# Mutational analysis of a minibinder against a Serratia fimbrial protein

The target, a fimbrial protein from Serratia, offers a site made of β-strands and neighbouring loops, where hydrophobic side chains lie among small polar and basic ones. A binder must cover the nonpolar surface while finding partners for the polar groups it displaces from water. All structures and outcomes here are computed predictions, untested by experiment.

Target sequence: MKSTSIILLLAIVPACWGADQAAMTLAGSVVADSCQLAAGDDGQRVSLGELTLEQVRTGKQGDWKALVLNFEHCTGTVTFDIIHQGSVDTNNPKLLAAQGIGKGVGIELQVQPSTVGSYTPVTLNNSLIGWKLAGNRAINYRVRLHPNGATAGVGNVVGNLAIQITWR

Starting binder, 77 residues: DLFDAIEAAIERLLAKNGQLPIEEMFVQRDPEDPNRYTVDASLVIRDPDGKIGRYSARFTFDEKEQKVEPDKVAPAQ

Predicted starting complex, target first:
Amino acid sequence: MKSTSIILLLAIVPACWGADQAAMTLAGSVVADSCQLAAGDDGQRVSLGELTLEQVRTGKQGDWKALVLNFEHCTGTVTFDIIHQGSVDTNNPKLLAAQGIGKGVGIELQVQPSTVGSYTPVTLNNSLIGWKLAGNRAINYRVRLHPNGATAGVGNVVGNLAIQITWR
Amino acid sequence: DLFDAIEAAIERLLAKNGQLPIEEMFVQRDPEDPNRYTVDASLVIRDPDGKIGRYSARFTFDEKEQKVEPDKVAPAQ
């Protein structure tokens, strides 16, 4: 009779078939608390859409666009430090600078600090002390084009944001 | 460490008769005052009937004085 070797990684319980006795190996490990940024989330491109010259001149912001950092292999409660690095808009220090031929806009960045919190501004180039994650496996940002008070000009713009994460 | 100090200060401010579990916490240092931090936290509160409520709260933490002051408290969305 075939002894059913139940591999721990493939343990399927509902049918303990058959023999008078089965030997099972149960293995586990204790690991340090850690997270890993999900594959593909280390280099995202987000389209910010368009504003017309009149929208920029009258102070209309673009639509919010989502930017989500997903984490994988998170074990337990993790704490990390995070820095949002980027060029600050010369006309509005609350905005990420937008580079390109287009003029009159910067990029607004906000973060949802918890699954139940409202979005709050992110201070660029500030040493964030950290984040405690207990069940959340994602950081939710939102970004939009935002007029910066400079003279509007037609053209494309690009913002560059680096997010540096240091696990504790 | 800083997270433990912040959690202790929040627990001192808000605890009545039990543990006040902080589920998630986001901490930003004030760029103009190195002793001050903005803390955005999710709070899970169990009332005496066993019902669980979730709240978002914002505090200002003063590291020198080891104290928090509440800025905002809102129900979960």
């Amino acid at each position: 009779m075939k002894s059913t070797s139940i591999i721990l990684l493939l343990a399927i319980v509902p049918a303990c078939w058959g023999a008078d006795q089965a030997a099972m190996t149960l293995a586990g490990s204790v690991v340090a608390d850690s997270c890993q940024l999900a594959a593909g989330d280390d280099g995202q491109r987000v389209s910010l859409g368009e504003l017309t010259l009149e929208q920029v001149r009258t102070g209309k912001q673009g639509d919010w666009k989502a930017l989500v950092l997903n984490f994988e292999h998170c074990t337990g409660t993790v704490t990390f430090d995070i820095i949002h690095q980027g060029s600050v808009d010369t006309n509005n220090p609350k905005l990420l600078a937008a580079q390109g031929i287009g003029k009159g806009v910067g990029i607004e960045l906000q973060v949802q600090p918890s699954t139940v919190g409202s979005y709050t501004p992110v201070t660029l180039n500030n040493s964030l002390i950290g984040w405690k994650l207990a069940g959340n496996r994602a950081i939710n940002y939102r970004v939009r084009l935002h007029p910066n008070g400079a003279t509007a000009g037609v053209g494309n713009v690009v913002g560059n944001l680096a997010i540096q994460i240091t696990w504790r | 460490d800083l997270f433990d100090a912040i959690e202790a200060a929040i627990e001192r401010l808000l605890a009545k008769n039990g543990q006040l579990p902080i589920e998630e916490m986001f901490v930003q240092r004030d760029p103009e005052d190195p002793n001050r931090y903005t803390v955005d936290a999710s709070l899970v509160i169990r009332d005496p009937d066993g019902k669980i409520g979730r709240y978002s709260a914002r505090f200002t933490f003063d590291e020198k004085e080891q104290k928090v002051e509440p800025d905002k408290v809102a129900p979960a969305q």

Each variant is made from, and compared with, the best design so far, called the incumbent. Mutations always refer to the binder.

## 1. F3I and S56A

Together, F3I and S56A leave predicted stability about the same. In the binder's first helix, F3 lies against target T79, I129, G130 and W131, whereas the smaller isoleucine reaches only I129. In the third strand, alanine loosens the contact that serine makes with target G117. The contacts do not explain why these losses are tolerated. The starting design remains the incumbent.

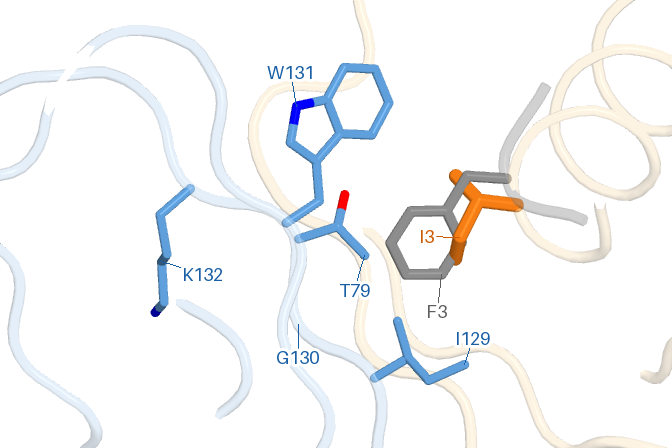
F3I is shown with the old side chain in gray, the new one in orange, and target T79, I129, G130, W131 and K132 in blue. The close-ups each come from a single predicted structure, whose polar contacts are dashed; the text goes by what most predictions agree on, which may be fewer bonds.

## 2. M25V, F26Y and Q28E

M25V, F26Y and Q28E are predicted to stabilize the complex. All lie in the binder's first strand. V25 forms a backbone hydrogen bond with target K132, where methionine only grazes the surface. Y26 keeps target V111 and P113 and exchanges L128 for I129 and W131. Position 28 trades a hydrogen bond to the target P121 backbone for bonds to T123 and N126, both suitable donors for a carboxylate.

Binder R29 also gains a backbone bond with target L128, suggesting that the strand now pairs along the target's own. The mutations share the credit and all carry forward.

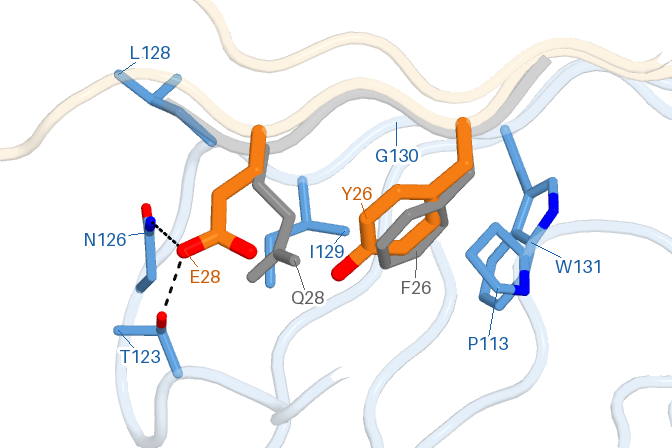
F26Y and Q28E are shown among target P113, T123, N126, I129 and W131.

## 3. V25D and R58Q

V25D with R58Q is predicted to destabilize the complex severely. In the incumbent, V25 pairs with the target K132 backbone, and third-strand R58 only brushes target T120. The variant cannot be placed reliably, so its contacts are unknown. Aspartate is a poor strand former and may disturb the pairing despite the nearby lysine, although its effect is not isolated.

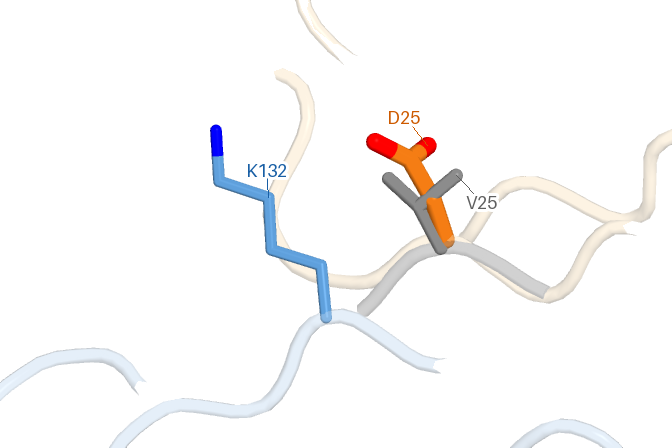
V25D is shown beside target K132.

## 4. S56A and A57G

Predicted stability rises with S56A and A57G. Third-strand residue 56 rests against target V116 before and after, and residue 57 has no lasting target contact in either form. Elsewhere, binder E7 gains contact with target K132. A small shift of the binder could be responsible, but the local contacts offer no explanation. Both mutations are kept.

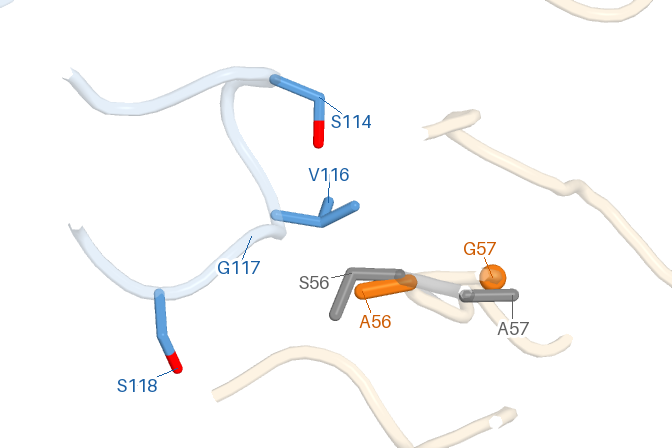
S56A and A57G are shown near target S114, V116, G117 and S118.

## 5. E28H, R29L and A56I

Combining E28H, R29L and A56I causes a large predicted destabilization. In the incumbent, E28 hydrogen-bonds to target N126, R29 pairs with and lies against target L128, and A56 meets target V116. No dependable arrangement emerges for the variant. Histidine may replace the carboxylate poorly, or isoleucine may crowd the target loop, but the causes cannot be separated.

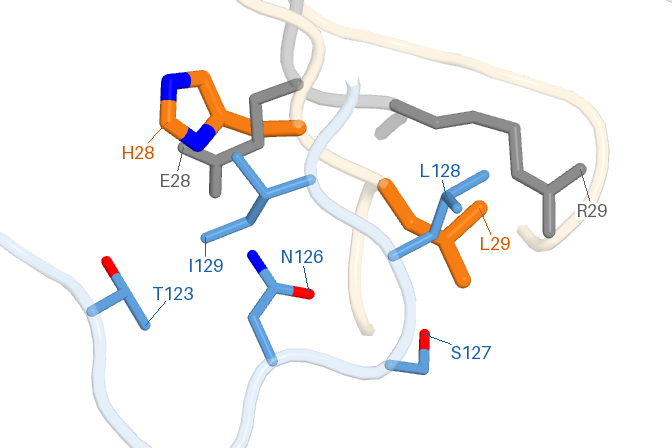
E28H and R29L are shown with target T123, N126, S127, L128 and I129.

## 6. D4S, E24D and E28A

D4S, E24D and E28A are predicted to destabilize the complex strongly. Helix residue D4 is peripheral in the incumbent, but first-strand E24 hydrogen-bonds to target T115 and forms a salt bridge with R137, while binder E28 bonds to target N126. The variant's position is uncertain. Plausibly, aspartate is too short to reach the partners of E24, and alanine cannot supply the side-chain bond of E28.

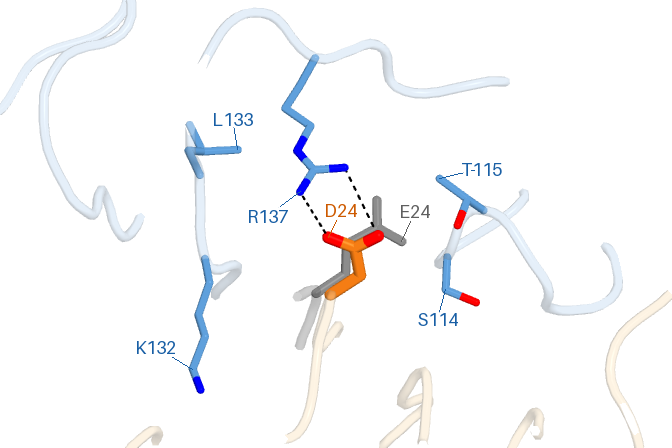
E24D is shown with target S114, T115, K132, L133 and R137.

## 7. P21K and S42A

The variant carrying P21K and S42A is predicted to form a more stable complex. Neither residue at first-strand position 21 contacts the target steadily, and second-strand position 42 skims target S114 and V116 in both forms. Binder R54 even loses its packing against V116. The gain is unexplained by contacts, though replacing proline might favor a more regular strand. This variant becomes the incumbent.

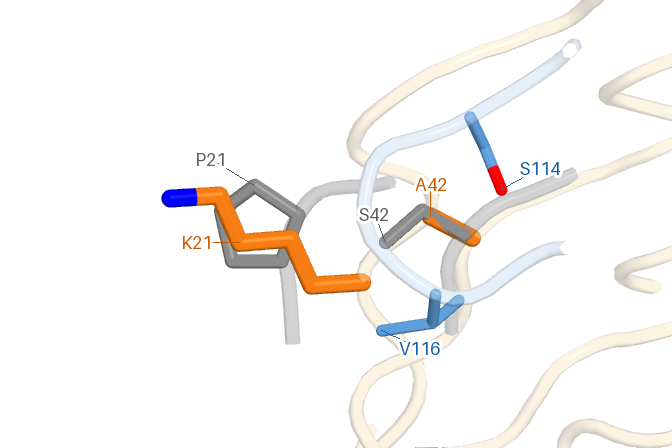
S42A and P21K are shown with target S114 and V116.

## 8. L13E and E23T

L13E and E23T are predicted to stabilize the complex. Helix position 13 makes no steady target contact before or after. In the first strand, E23 only grazes target K132 and L133, whereas T23 forms a backbone hydrogen bond with A134. Neighbouring binder E24 gains packing against target L133 and a hydrogen bond to N136. The β-branched threonine probably helps extend the strand pairing, and both mutations carry forward.

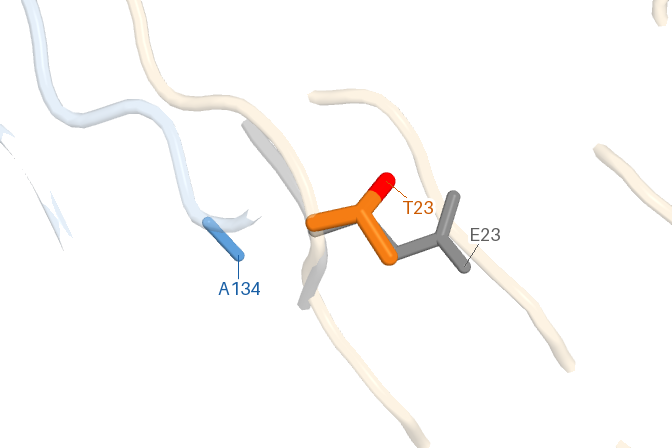
E23T is shown beside target A134.

## 9. V25M and R58K

A large predicted destabilization follows V25M and R58K. M25 keeps the backbone bond with target K132, and K58 loses a marginal contact with target T120. Further away, binder D4 loses the salt bridge to K132 that it makes in the incumbent, and binder E24 loses target L133 and N136. Valine may hold the strand in a better shape than flexible methionine, though R58K could contribute.

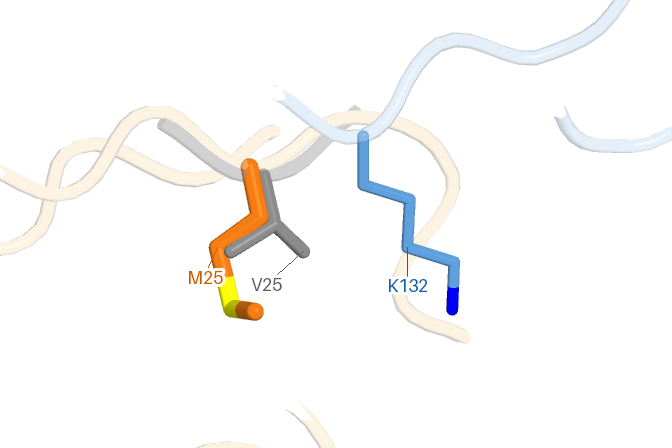
V25M is shown next to target K132.

## 10. V27Q and D40H

V27Q and D40H are predicted to destabilize the complex. Q27 preserves valine's backbone bond and packing with target G130. In the second strand, H40 keeps target P113 and adds T120, yet binder E24 loses its bond to target N136. The added contact seemingly fails to offset that loss or the removal of a strand-favoring valine.

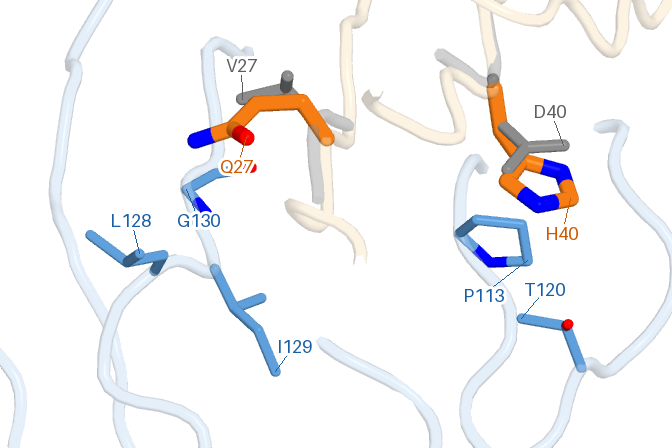
V27Q and D40H are shown with target P113, T120, L128, I129 and G130.

## 11. F3I, V27Q and K72S

With F3I, V27Q and K72S, predicted stability falls sharply. I3 retains target W131 and K132 but gives up T79 and G130. Q27 still pairs with G130, and fourth-strand position 72 has no steady target contact in either form. The links from binder D4 to target K132 and from binder E24 to target N136 disappear. Losing the broad aromatic ring may matter here, but F3I is tolerated in variant 1, so any cost appears to depend on context.

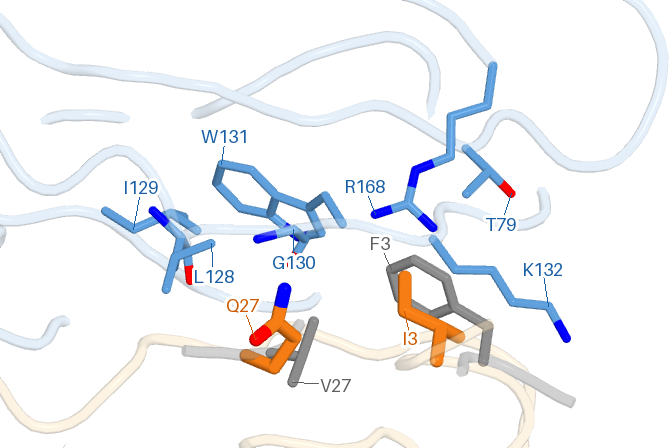
F3I and V27Q are shown among target T79, G130, W131 and K132.

## 12. T23E and Y26F

The reversions T23E and Y26F are predicted to destabilize the complex. E23 lacks threonine's backbone bond with target A134, and binder E24 loses its packing against target L133. F26 covers target P113, I129 and W131 just as tyrosine does. The contacts point to position 23, mirroring variant 8, without excluding a role for the tyrosine hydroxyl.

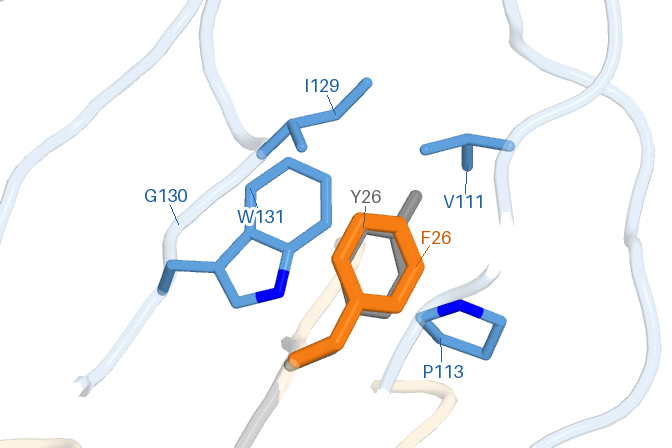
Y26F is shown with target V111, P113, I129, G130 and W131.

## 13. E28K and R29E

The charge reversals E28K and R29E are predicted to destabilize the complex greatly. K28 still bonds to target T123 but loses N126 and I129, while E29 no longer pairs with the target L128 backbone. Binder D4, E24 and V27 also lose contacts, suggesting that loosening this end of the strand disturbs the wider interface.

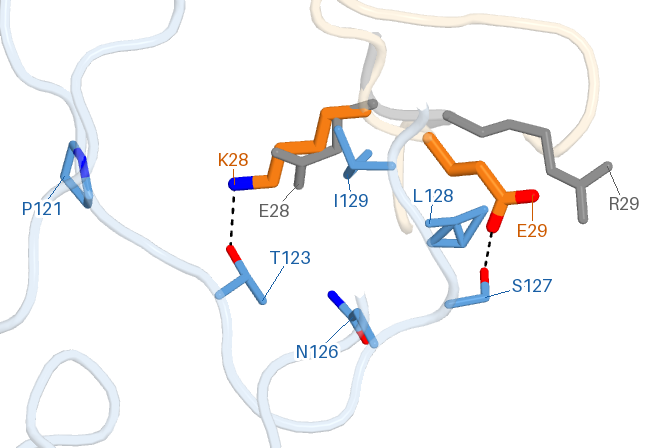
E28K and R29E are shown near target T123, N126, L128 and I129.

## 14. E7L, V25M and E28D

E7L, V25M and E28D yield a complex predicted to be much less stable. Leucine cannot keep the salt bridge from helix residue E7 to target K132, whereas M25 and D28 retain their predecessors' contacts. Binder D4 loses its bridge to K132, and binder E24 loses target L133 and N136. The same indirect losses occur in variant 9, which casts suspicion on the shared V25M as well as the missing charge.

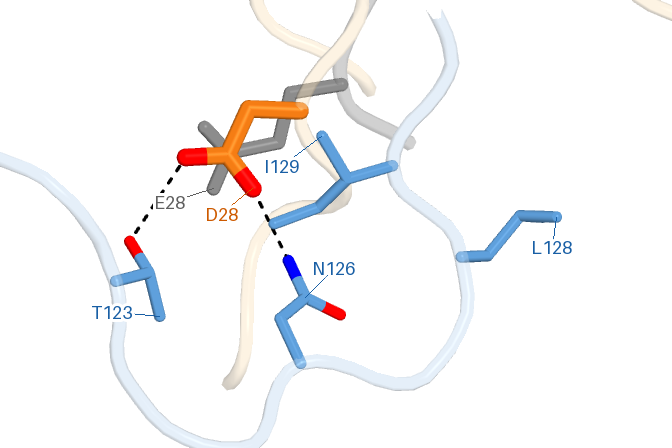
E28D is shown with target T123, N126, L128 and I129.

## 15. E7Q, E24A and R54K

Severe destabilization is predicted for E7Q, E24A and R54K. In the incumbent, E7 forms a salt bridge with target K132, E24 hydrogen-bonds to target T115 and N136, and third-strand R54 lies at the fringe of the site. The variant has no trustworthy bound structure. Removal of the engaged carboxylates seems a likelier cause than the conservative R54K.

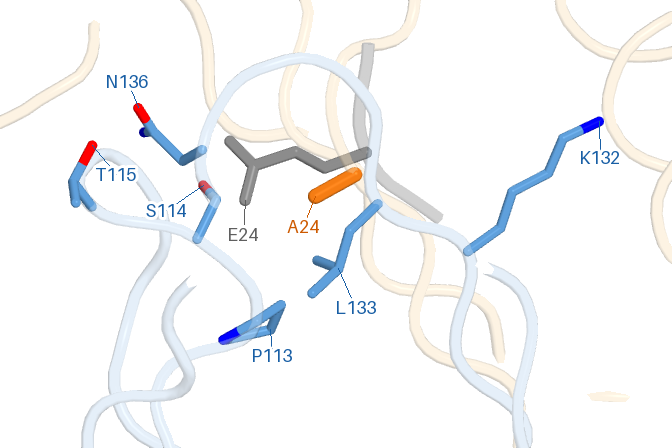
E24A is shown among target S114, T115, L133 and N136.

## 16. R54M and A56F

R54M and A56F are predicted to destabilize the complex strongly. M54 settles against target V116, which arginine only brushes, and F56 extends beyond V116 to S114 and G117. Binder E24 also gains a hydrogen bond to S114. These gains do not account for the result, though a bulky ring might strain the fit against the loop. The incumbent stands.

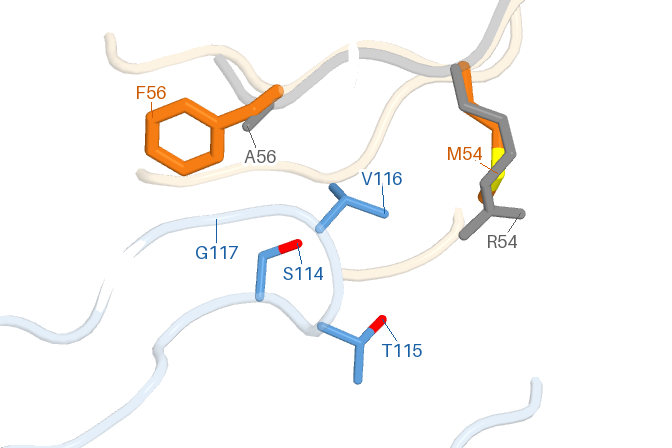
A56F and R54M are shown against target S114, T115, V116 and G117.

## The resulting design and what the target favors

Variant 8 is the best design overall, with a complex predicted to be far more stable than that of the starting binder. It carries L13E, P21K, E23T, M25V, F26Y, Q28E, S42A, S56A and A57G, and its interface is modelled with confidence.

Final sequence: DLFDAIEAAIERELAKNGQLKITEVYVERDPEDPNRYTVDAALVIRDPDGKIGRYAGRFTFDEKEQKVEPDKVAPAQ

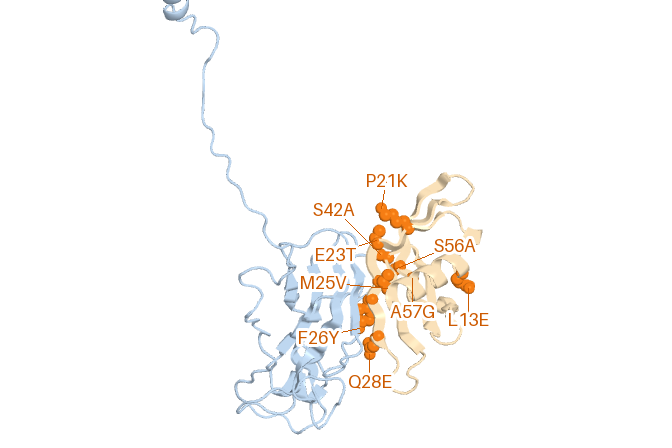
The final complex is shown with the target in pale blue, the binder in pale orange, and side chains that differ from the start as orange spheres.

The predictions favor a binder strand that pairs with the target backbone, joining binder T23, V25, V27 and R29 to target A134, K132, G130 and L128, respectively. β-Branched residues appear to suit positions 23, 25 and 27. The intervening side chains match the local chemistry: glutamate at 24 for target T115 and N136, an aromatic ring at 26 for target P113, I129 and W131, and glutamate at 28 for target T123 and N126.

Around this strand, the favored design sets F3 against target T79 and W131, acidic D4 and E7 beside target K132, D40 against target P113, and small A56 and A76 against target V116. Although the evidence comes from combined mutations, the predictions argue against shortening or removing the interface glutamates, reversing the charges at 28 and 29, placing aspartate or methionine at 25 or glutamine at 27, and adding bulk at 56.